Side-chain chemistry at a nanobody interface with a Tilletia barrel protein

A helical surface that mixes charged and nonpolar side chains poses an awkward problem: a binder must cover the greasy parts while compensating any polar group it strips of water. A nanobody (VHH) faced such a surface on a stress-response A/B barrel domain-containing protein from Tilletia.

The target sequence, possibly one domain of the protein: MVFIHVVLVKVKPEVASSKLDEFIAHVDSLKSLDVVKEKCTAVGHGPPVIADRAQGFDYGLYTHFNSRADYEVYRDDPAHRDFVRTILAPNTDSVLAYDFDNP

The starting nanobody: AVQLQASGGGFVQPGGSLRLSCAASGFTSPIIVDGWFRQAPGKEREFVSYISVVFGLTYYADSVKGRFTISRDNSKNTVYLQMNSLRAEDTATYYCAKYGASSEGDSLDEPFYWGQGTQVTVSS

Predicted starting complex, target first:
Amino acid sequence: MVFIHVVLVKVKPEVASSKLDEFIAHVDSLKSLDVVKEKCTAVGHGPPVIADRAQGFDYGLYTHFNSRADYEVYRDDPAHRDFVRTILAPNTDSVLAYDFDNP
Amino acid sequence: AVQLQASGGGFVQPGGSLRLSCAASGFTSPIIVDGWFRQAPGKEREFVSYISVVFGLTYYADSVKGRFTISRDNSKNTVYLQMNSLRAEDTATYYCAKYGASSEGDSLDEPFYWGQGTQVTVSS
């Protein structure tokens, strides 16, 4: 069983127009966190392939875990919380989280 | 007990500089963000700057961009605010704030712990 955590964001216009590469590099830095290396079985991120179908979301991120419990360790880890507050929140107008089990 | 000590305020002429500092002790959970807020008489407290503890990323209110610089000394658990090119409108009580780990998506407008304020007065 795999627990799948998907996050879609709407990047702020000023970030998208002039700071997008910097934002993407900061999102990618999630891979270097100890909690991610220890708990995640997969991590990836990218823009929508077909933007017209994306309902205005313009960047996505996924993390996979062996269990819900491993996701909860990641969710509550101080470094992950720092990522949410200092990389995601200041650079985005909207965040959608969609979590599901993949048996 | 949690203690936050802000210092470095004073009187300065327009165009001058000051460096504020805030040392912390007594925290038992991880601090993930350090920030500065200010409040002028008769106004609401407003955001000035914050810094990410883990990533070192900095953010500034538009009114202070290019003039103020936030930094942190992790070994001393101390945050600094270097204020350059000061203007009369920067006159305020400056508060340091520290935010610990919290649930995903929380607002950054309501820091968890506040320090004692230090007065900055900019006048000719």

Nothing was tested in an assay, and all structures and binding effects were model predictions. Numbering ran sequentially along each chain, without an antibody scheme. Each variant was built on and compared with the incumbent, the best design up to that point.

The first replacement was Ile32→Asp in the binder's CDR1, where isoleucine rested against target Pro78, Arg81 and Asp82. It was predicted to impair binding and was dropped. The model could not place this variant reliably, so its contacts were unknown. Plausibly, aspartate gave up nonpolar contact while bringing a negative charge near Asp82.

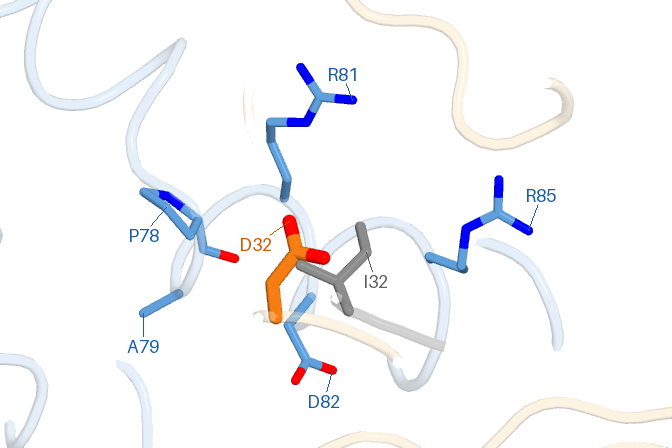
Ile32→Asp near target Pro78, Arg81 and Asp82, with the old side chain gray, the new one orange and target residues blue. In every panel, a dashed line is a polar contact in that particular model; the text counts only contacts that most of the models share.

Val54→Thr altered a CDR2 residue that touched target Ala79 and Asp82 and hydrogen-bonded to Asp82 through its backbone. The modelled interface improved, making this variant the incumbent. Threonine kept those contacts and added a side-chain hydrogen bond to Asp82. Being nearly the shape of valine, it probably supplied a partner for the carboxylate without disturbing the fit.

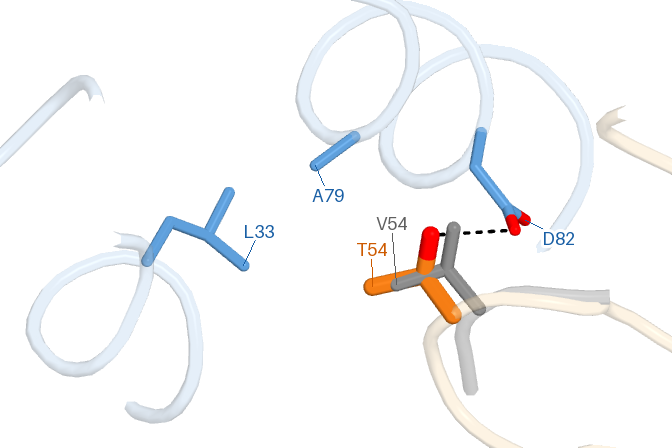
Val54→Thr beside target Ala79 and Asp82.

In Leu57→Ile/Gly105→Glu, the original leucine lay against target His26 and Ile87, and the CDR3 glycine made a backbone hydrogen bond to target Arg81. By the model, this variant was more likely to bind, and both replacements were carried forward. Ile57 touched the same residues as leucine, while Glu105 formed a salt bridge with target Arg75. Either charge pairing or a better-fitting branch could have helped, but their contributions were not separated.

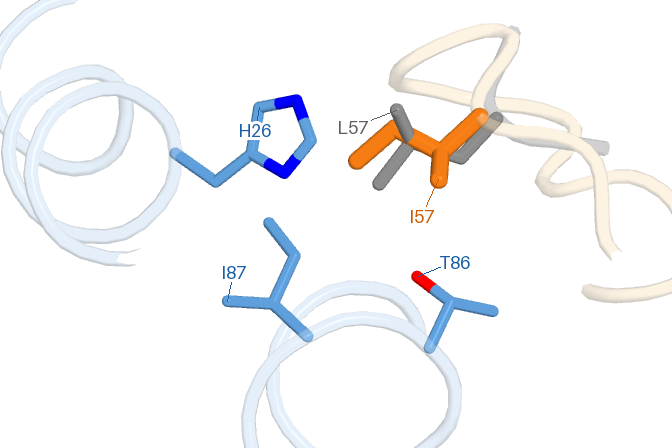
Leu57→Ile with target His26, Thr86 and Ile87.

Tyr99→Arg replaced a CDR3 ring that leaned on target Arg85. The modelled interface deteriorated, so tyrosine stayed. The new arginine still touched Arg85, but it put positive charges close together, and their repulsion was the likely cost.

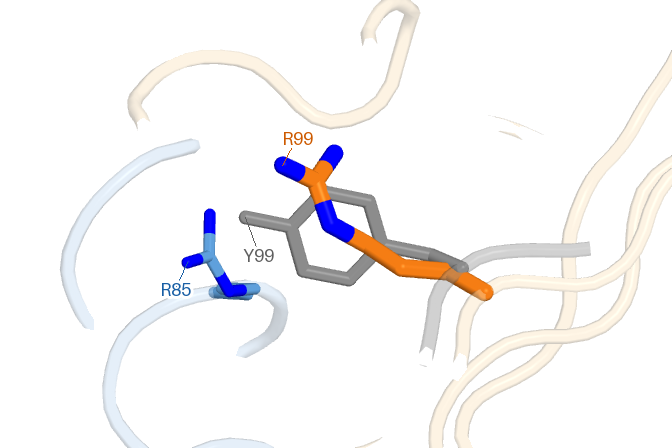
Tyr99→Arg next to target Arg85.

Next came Tyr59→Phe/Ser102→Thr. The tyrosine contacted target Thr86 and Pro90 and hydrogen-bonded to the Thr86 backbone, whereas the serine only grazed target Arg81. The pair was predicted to impair binding and was set aside. Phe59 preserved the packing but had no hydroxyl for the hydrogen bond, and Thr102 remained marginal. The missing bond was the more evident explanation, although an effect of Thr102 could not be excluded.

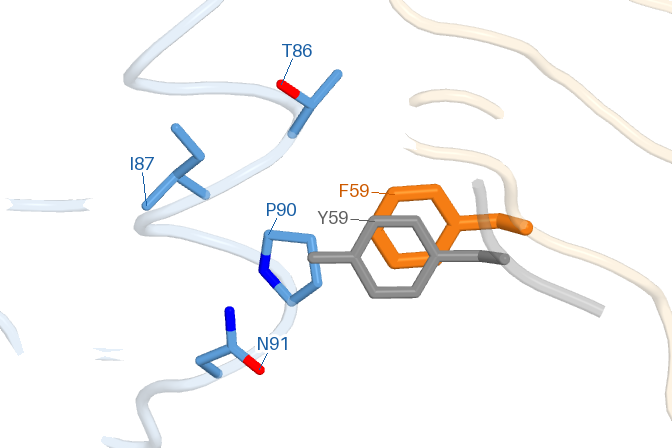
Tyr59→Phe near target Thr86 and Pro90.

Tyr59→His changed only that tyrosine, with its contacts to target Thr86 and Pro90. The model rated this variant less likely to bind than the incumbent. Histidine kept the hydrogen bond and the Pro90 contact but no longer packed against Thr86; elsewhere, binder Ser103 gained a backbone hydrogen bond to target Arg81. Together with the phenylalanine variant, this suggested that tyrosine suited the position by providing packing and hydrogen bonding at once.

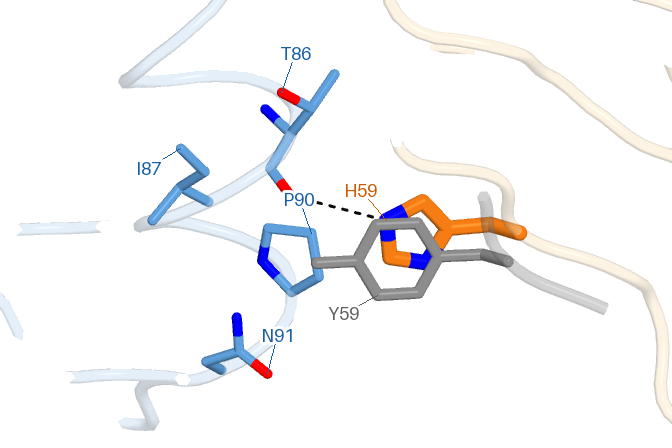
Tyr59→His near target Thr86 and Pro90.

Phe112→Asp concerned a CDR3 residue with no persistent target contact. Predicted binding improved, and the variant became the incumbent. Asp112 formed a salt bridge with target Arg85, which also gained contact with binder Ile32 and a hydrogen bond to the Glu105 backbone. The binder's Ser103 backbone bonded to target Arg81. A complementary charge probably recruited an idle position and may have steadied Arg85 for its other partners.

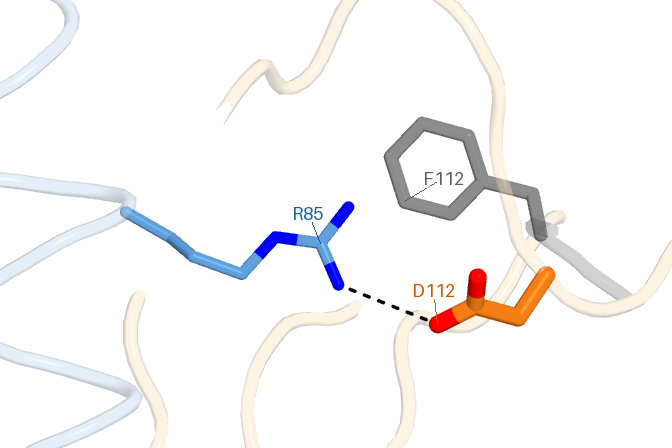
Phe112→Asp with target Arg85.

Phe55→Pro/Ile57→Phe changed neighboring CDR2 contacts. Phe55 sat among target Ser29, Leu33, Asp82, Phe83 and Ile87, and Ile57 met target His26 and Ile87. This variant was far less likely to bind, by the model, and was discarded. No dependable bound arrangement emerged. Proline may have emptied the nonpolar patch or distorted the loop, and a ring at 57 may have crowded the target, but the damage could not be assigned to either alone.

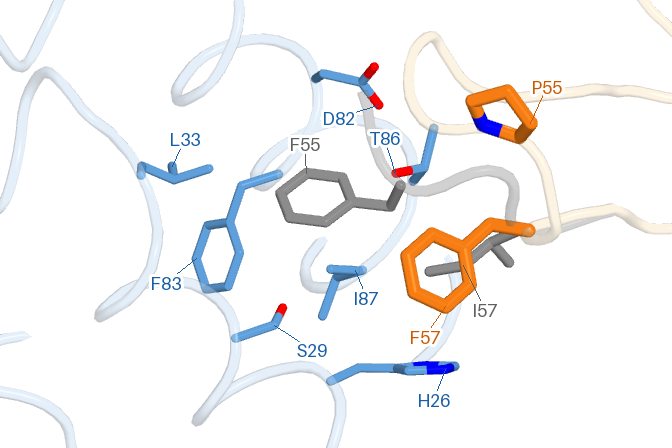
Phe55→Pro/Ile57→Phe laid onto the earlier design's pose, with target His26, Leu33, Phe83 and Ile87.

Phe55→Tyr added just a hydroxyl to the ring lying among target Leu33, Phe83, Ile87 and their neighbors. The modelled interface deteriorated, and phenylalanine was retained. Tyrosine kept most of the contacts and hydrogen-bonded to the backbone of target Ala79, but lost touch with Ser29. The new bond probably did not repay the cost of dehydrating and accommodating a hydroxyl in largely nonpolar surroundings.

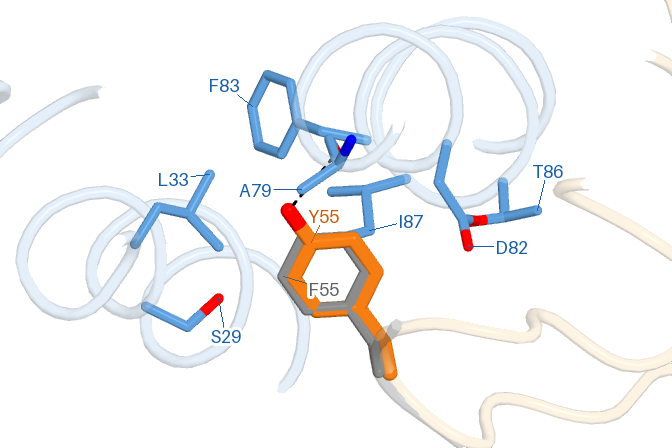
Phe55→Tyr among target Ser29, Leu33, Ala79, Phe83 and Ile87.

Thr54→Phe/Phe55→Val replaced both the threonine bonded to target Asp82 and the ring covering the Leu33, Phe83 and Ile87 patch. The model predicted impaired binding, and neither replacement was kept. Phe54 reached target Pro78 but lacked the side-chain bond to Asp82. Val55 gained a backbone bond to Asp82 while losing Ser29 and Leu33, and binder Ser52 lost its bond to Asp82. Both thinner packing and poorer side-chain bonding to the carboxylate could have contributed.

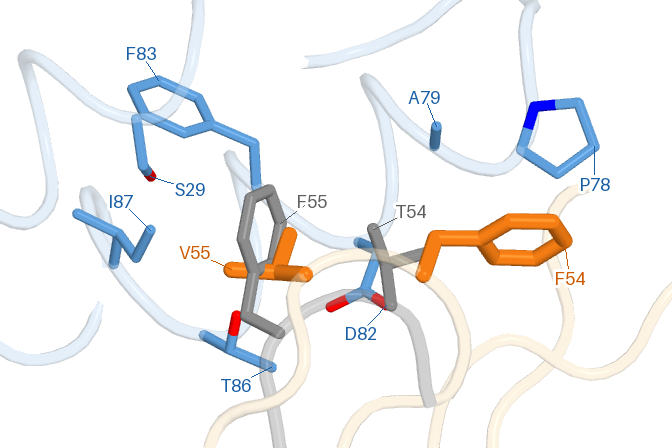
Thr54→Phe/Phe55→Val with target Pro78, Asp82, Phe83 and Ile87.

Tyr50→Trp enlarged a CDR2 residue that only brushed target Pro90. The result was more likely to bind, by the model, and took over as incumbent. Tryptophan settled against target Thr86, suggesting that its broader ring reached surface that tyrosine had left uncovered.

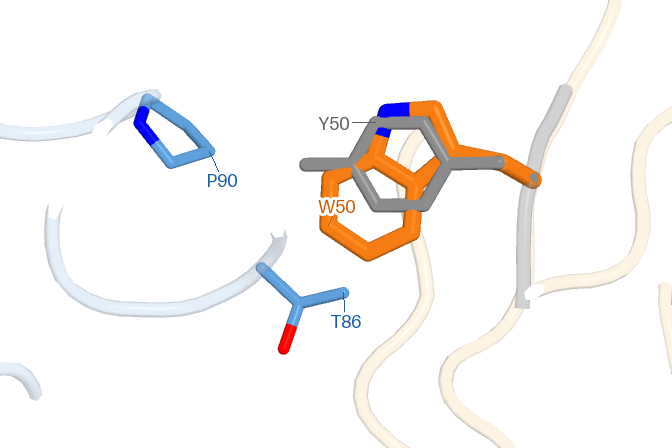
Tyr50→Trp beside target Thr86 and Pro90.

Ser103→Gly/Glu105→Ser involved CDR3 residues that now engaged the target through backbone hydrogen bonds, Ser103 to Arg81 and Glu105 to Arg81 and Arg85. The modelled interface deteriorated, leaving the incumbent in place. Gly103 kept its bond, but Ser105 held only Arg85. Binder Ala101 gained a backbone bond to Arg81, while Ser107 lost its own to Arg85. Side chains influence backbone shape, so the pair may have loosened or shifted the loop.

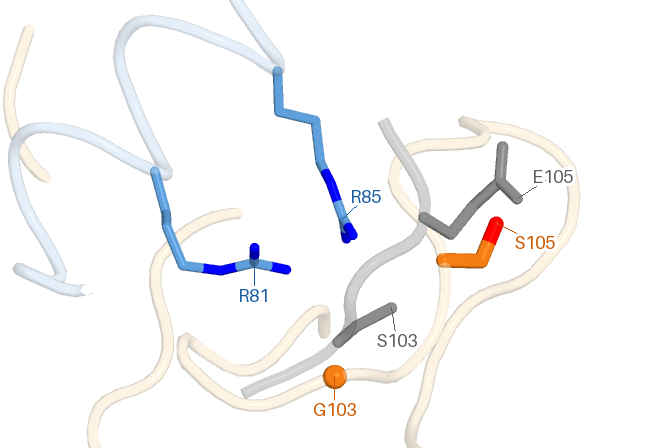
Ser103→Gly/Glu105→Ser with target Arg81 and Arg85.

Gly100→Glu put an acid at a CDR3 position in faint contact with target Arg85. Predicted binding was essentially unchanged, and glycine stayed. Glutamate likewise hardly met Arg85 and formed no salt bridge, which suggested that an opposite charge needed suitable geometry to be useful.

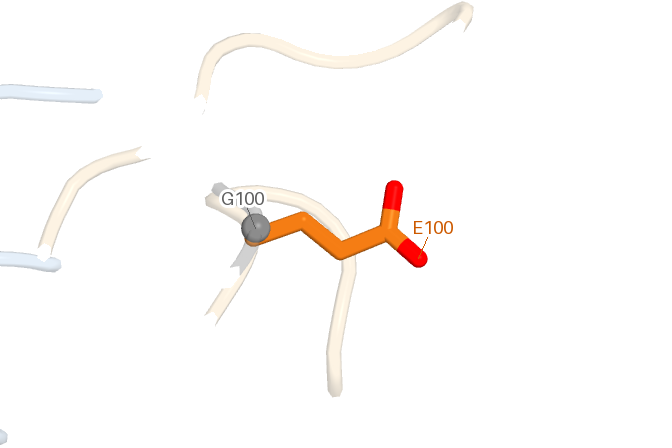
Gly100→Glu, with no target residue close enough to be drawn.

In Ile57→Leu/Ala101→Leu, the isoleucine touched target His26 and Ile87, and the alanine touched target Pro78. The modelled interface deteriorated sharply, and the pair was rejected. Leu57 kept the same partners and Leu101 added contact with target Arg81, but Arg85 lost its packing with binder Tyr99 and Leu108 and its bond to the Ser107 backbone. Extra bulk at 101 may have displaced CDR3, although the return to leucine at 57 could also have mattered.

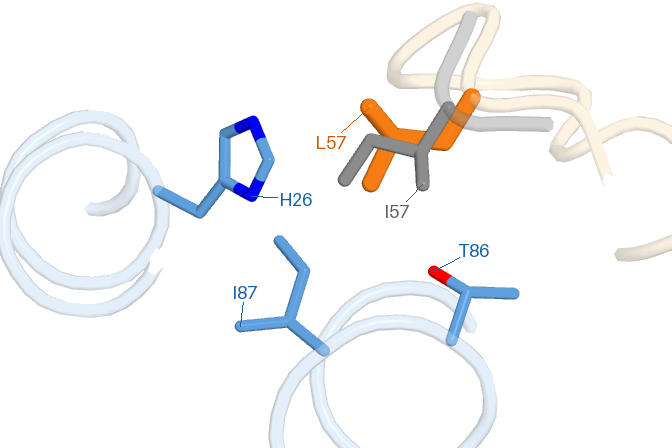
Ile57→Leu with target His26, Thr86 and Ile87.

Ser52→His replaced a small CDR2 residue that hydrogen-bonded to target Asp82 and lay against Thr86. It was predicted to impair binding severely, so serine remained. The model found no trustworthy placement from which to read contacts. A reasonable inference was that the imidazole ring could not fit where the short hydroxyl side chain had.

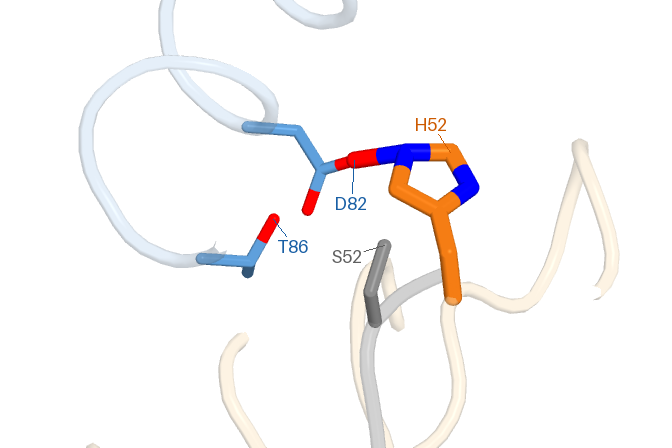
Ser52→His near target Asp82 and Thr86.

Val53→Tyr changed the adjacent binder residue, whose contact was a backbone hydrogen bond to target Asp82. By the model, the variant was about as likely to bind as the incumbent, which was kept. That bond persisted, and binder Gly100 gained a backbone bond to target Arg85 without evident benefit. Position 53 probably tolerated the ring because its main chain made the contact.

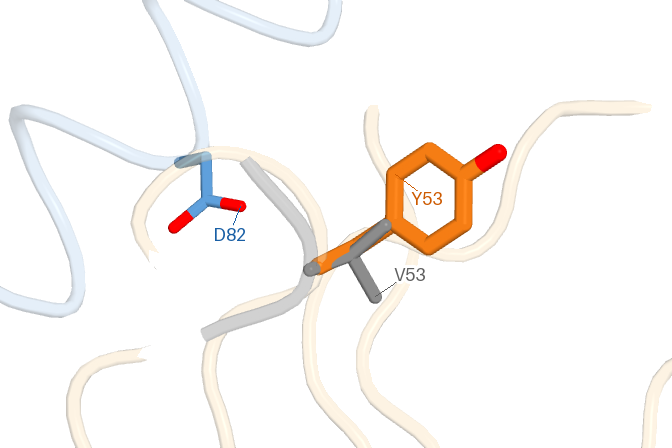
Val53→Tyr beside target Asp82.

The best design overall carried Tyr50→Trp/Val54→Thr/Leu57→Ile/Gly105→Glu/Phe112→Asp. Its interface was predicted with confidence, and by the model it was far more likely to bind than the start.

Its sequence: AVQLQASGGGFVQPGGSLRLSCAASGFTSPIIVDGWFRQAPGKEREFVSWISVTFGITYYADSVKGRFTISRDNSKNTVYLQMNSLRAEDTATYYCAKYGASSEEDSLDEPDYWGQGTQVTVSS

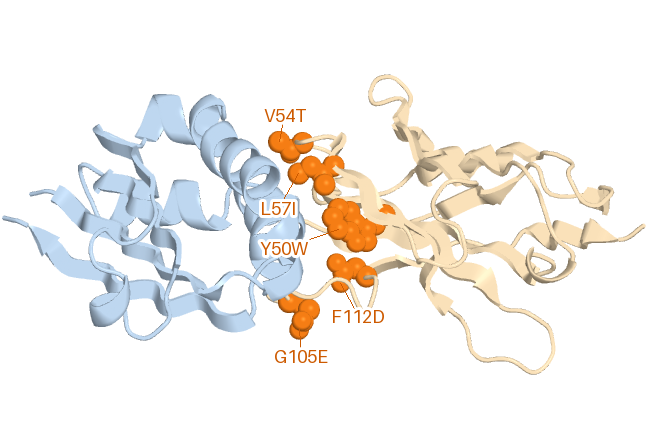
The whole final complex, with the target pale blue, the binder pale orange and side chains that differ from the start as orange spheres.

Against this target, the predictions favored a CDR2 that surrounded target Asp82 with hydrogen bonds, from small hydroxyl side chains at binder positions 52 and 54 and from the backbone at 53 and 54. Around that polar center they favored nonpolar cover: phenylalanine at 55 against target Leu33, Phe83 and Ile87, tryptophan at 50 against Thr86, and isoleucine at 32 near Pro78. Binder Ile57 covered target His26 and Ile87, though its merit was never isolated. Tyrosine was preferred at 59 when tested, although it was not among the final design's steady contacts.

In CDR3, the predictions favored partners for target Arg81 and Arg85. Binder Asp106 and Asp112 made the respective salt bridges, Tyr99 and Leu108 lay against Arg85, and the backbone at 103, 105 and 107 supplied hydrogen bonds; the earlier bridge from Glu105 to target Arg75 did not persist. The changes to avoid, by the model, were like charges at binder positions 32 and 99, bulk at 52 and a hydroxyl on the ring at 55. With less certainty, because they came in paired replacements, so were losing that ring, enlarging Ala101 and trimming the side chains at 103 and 105.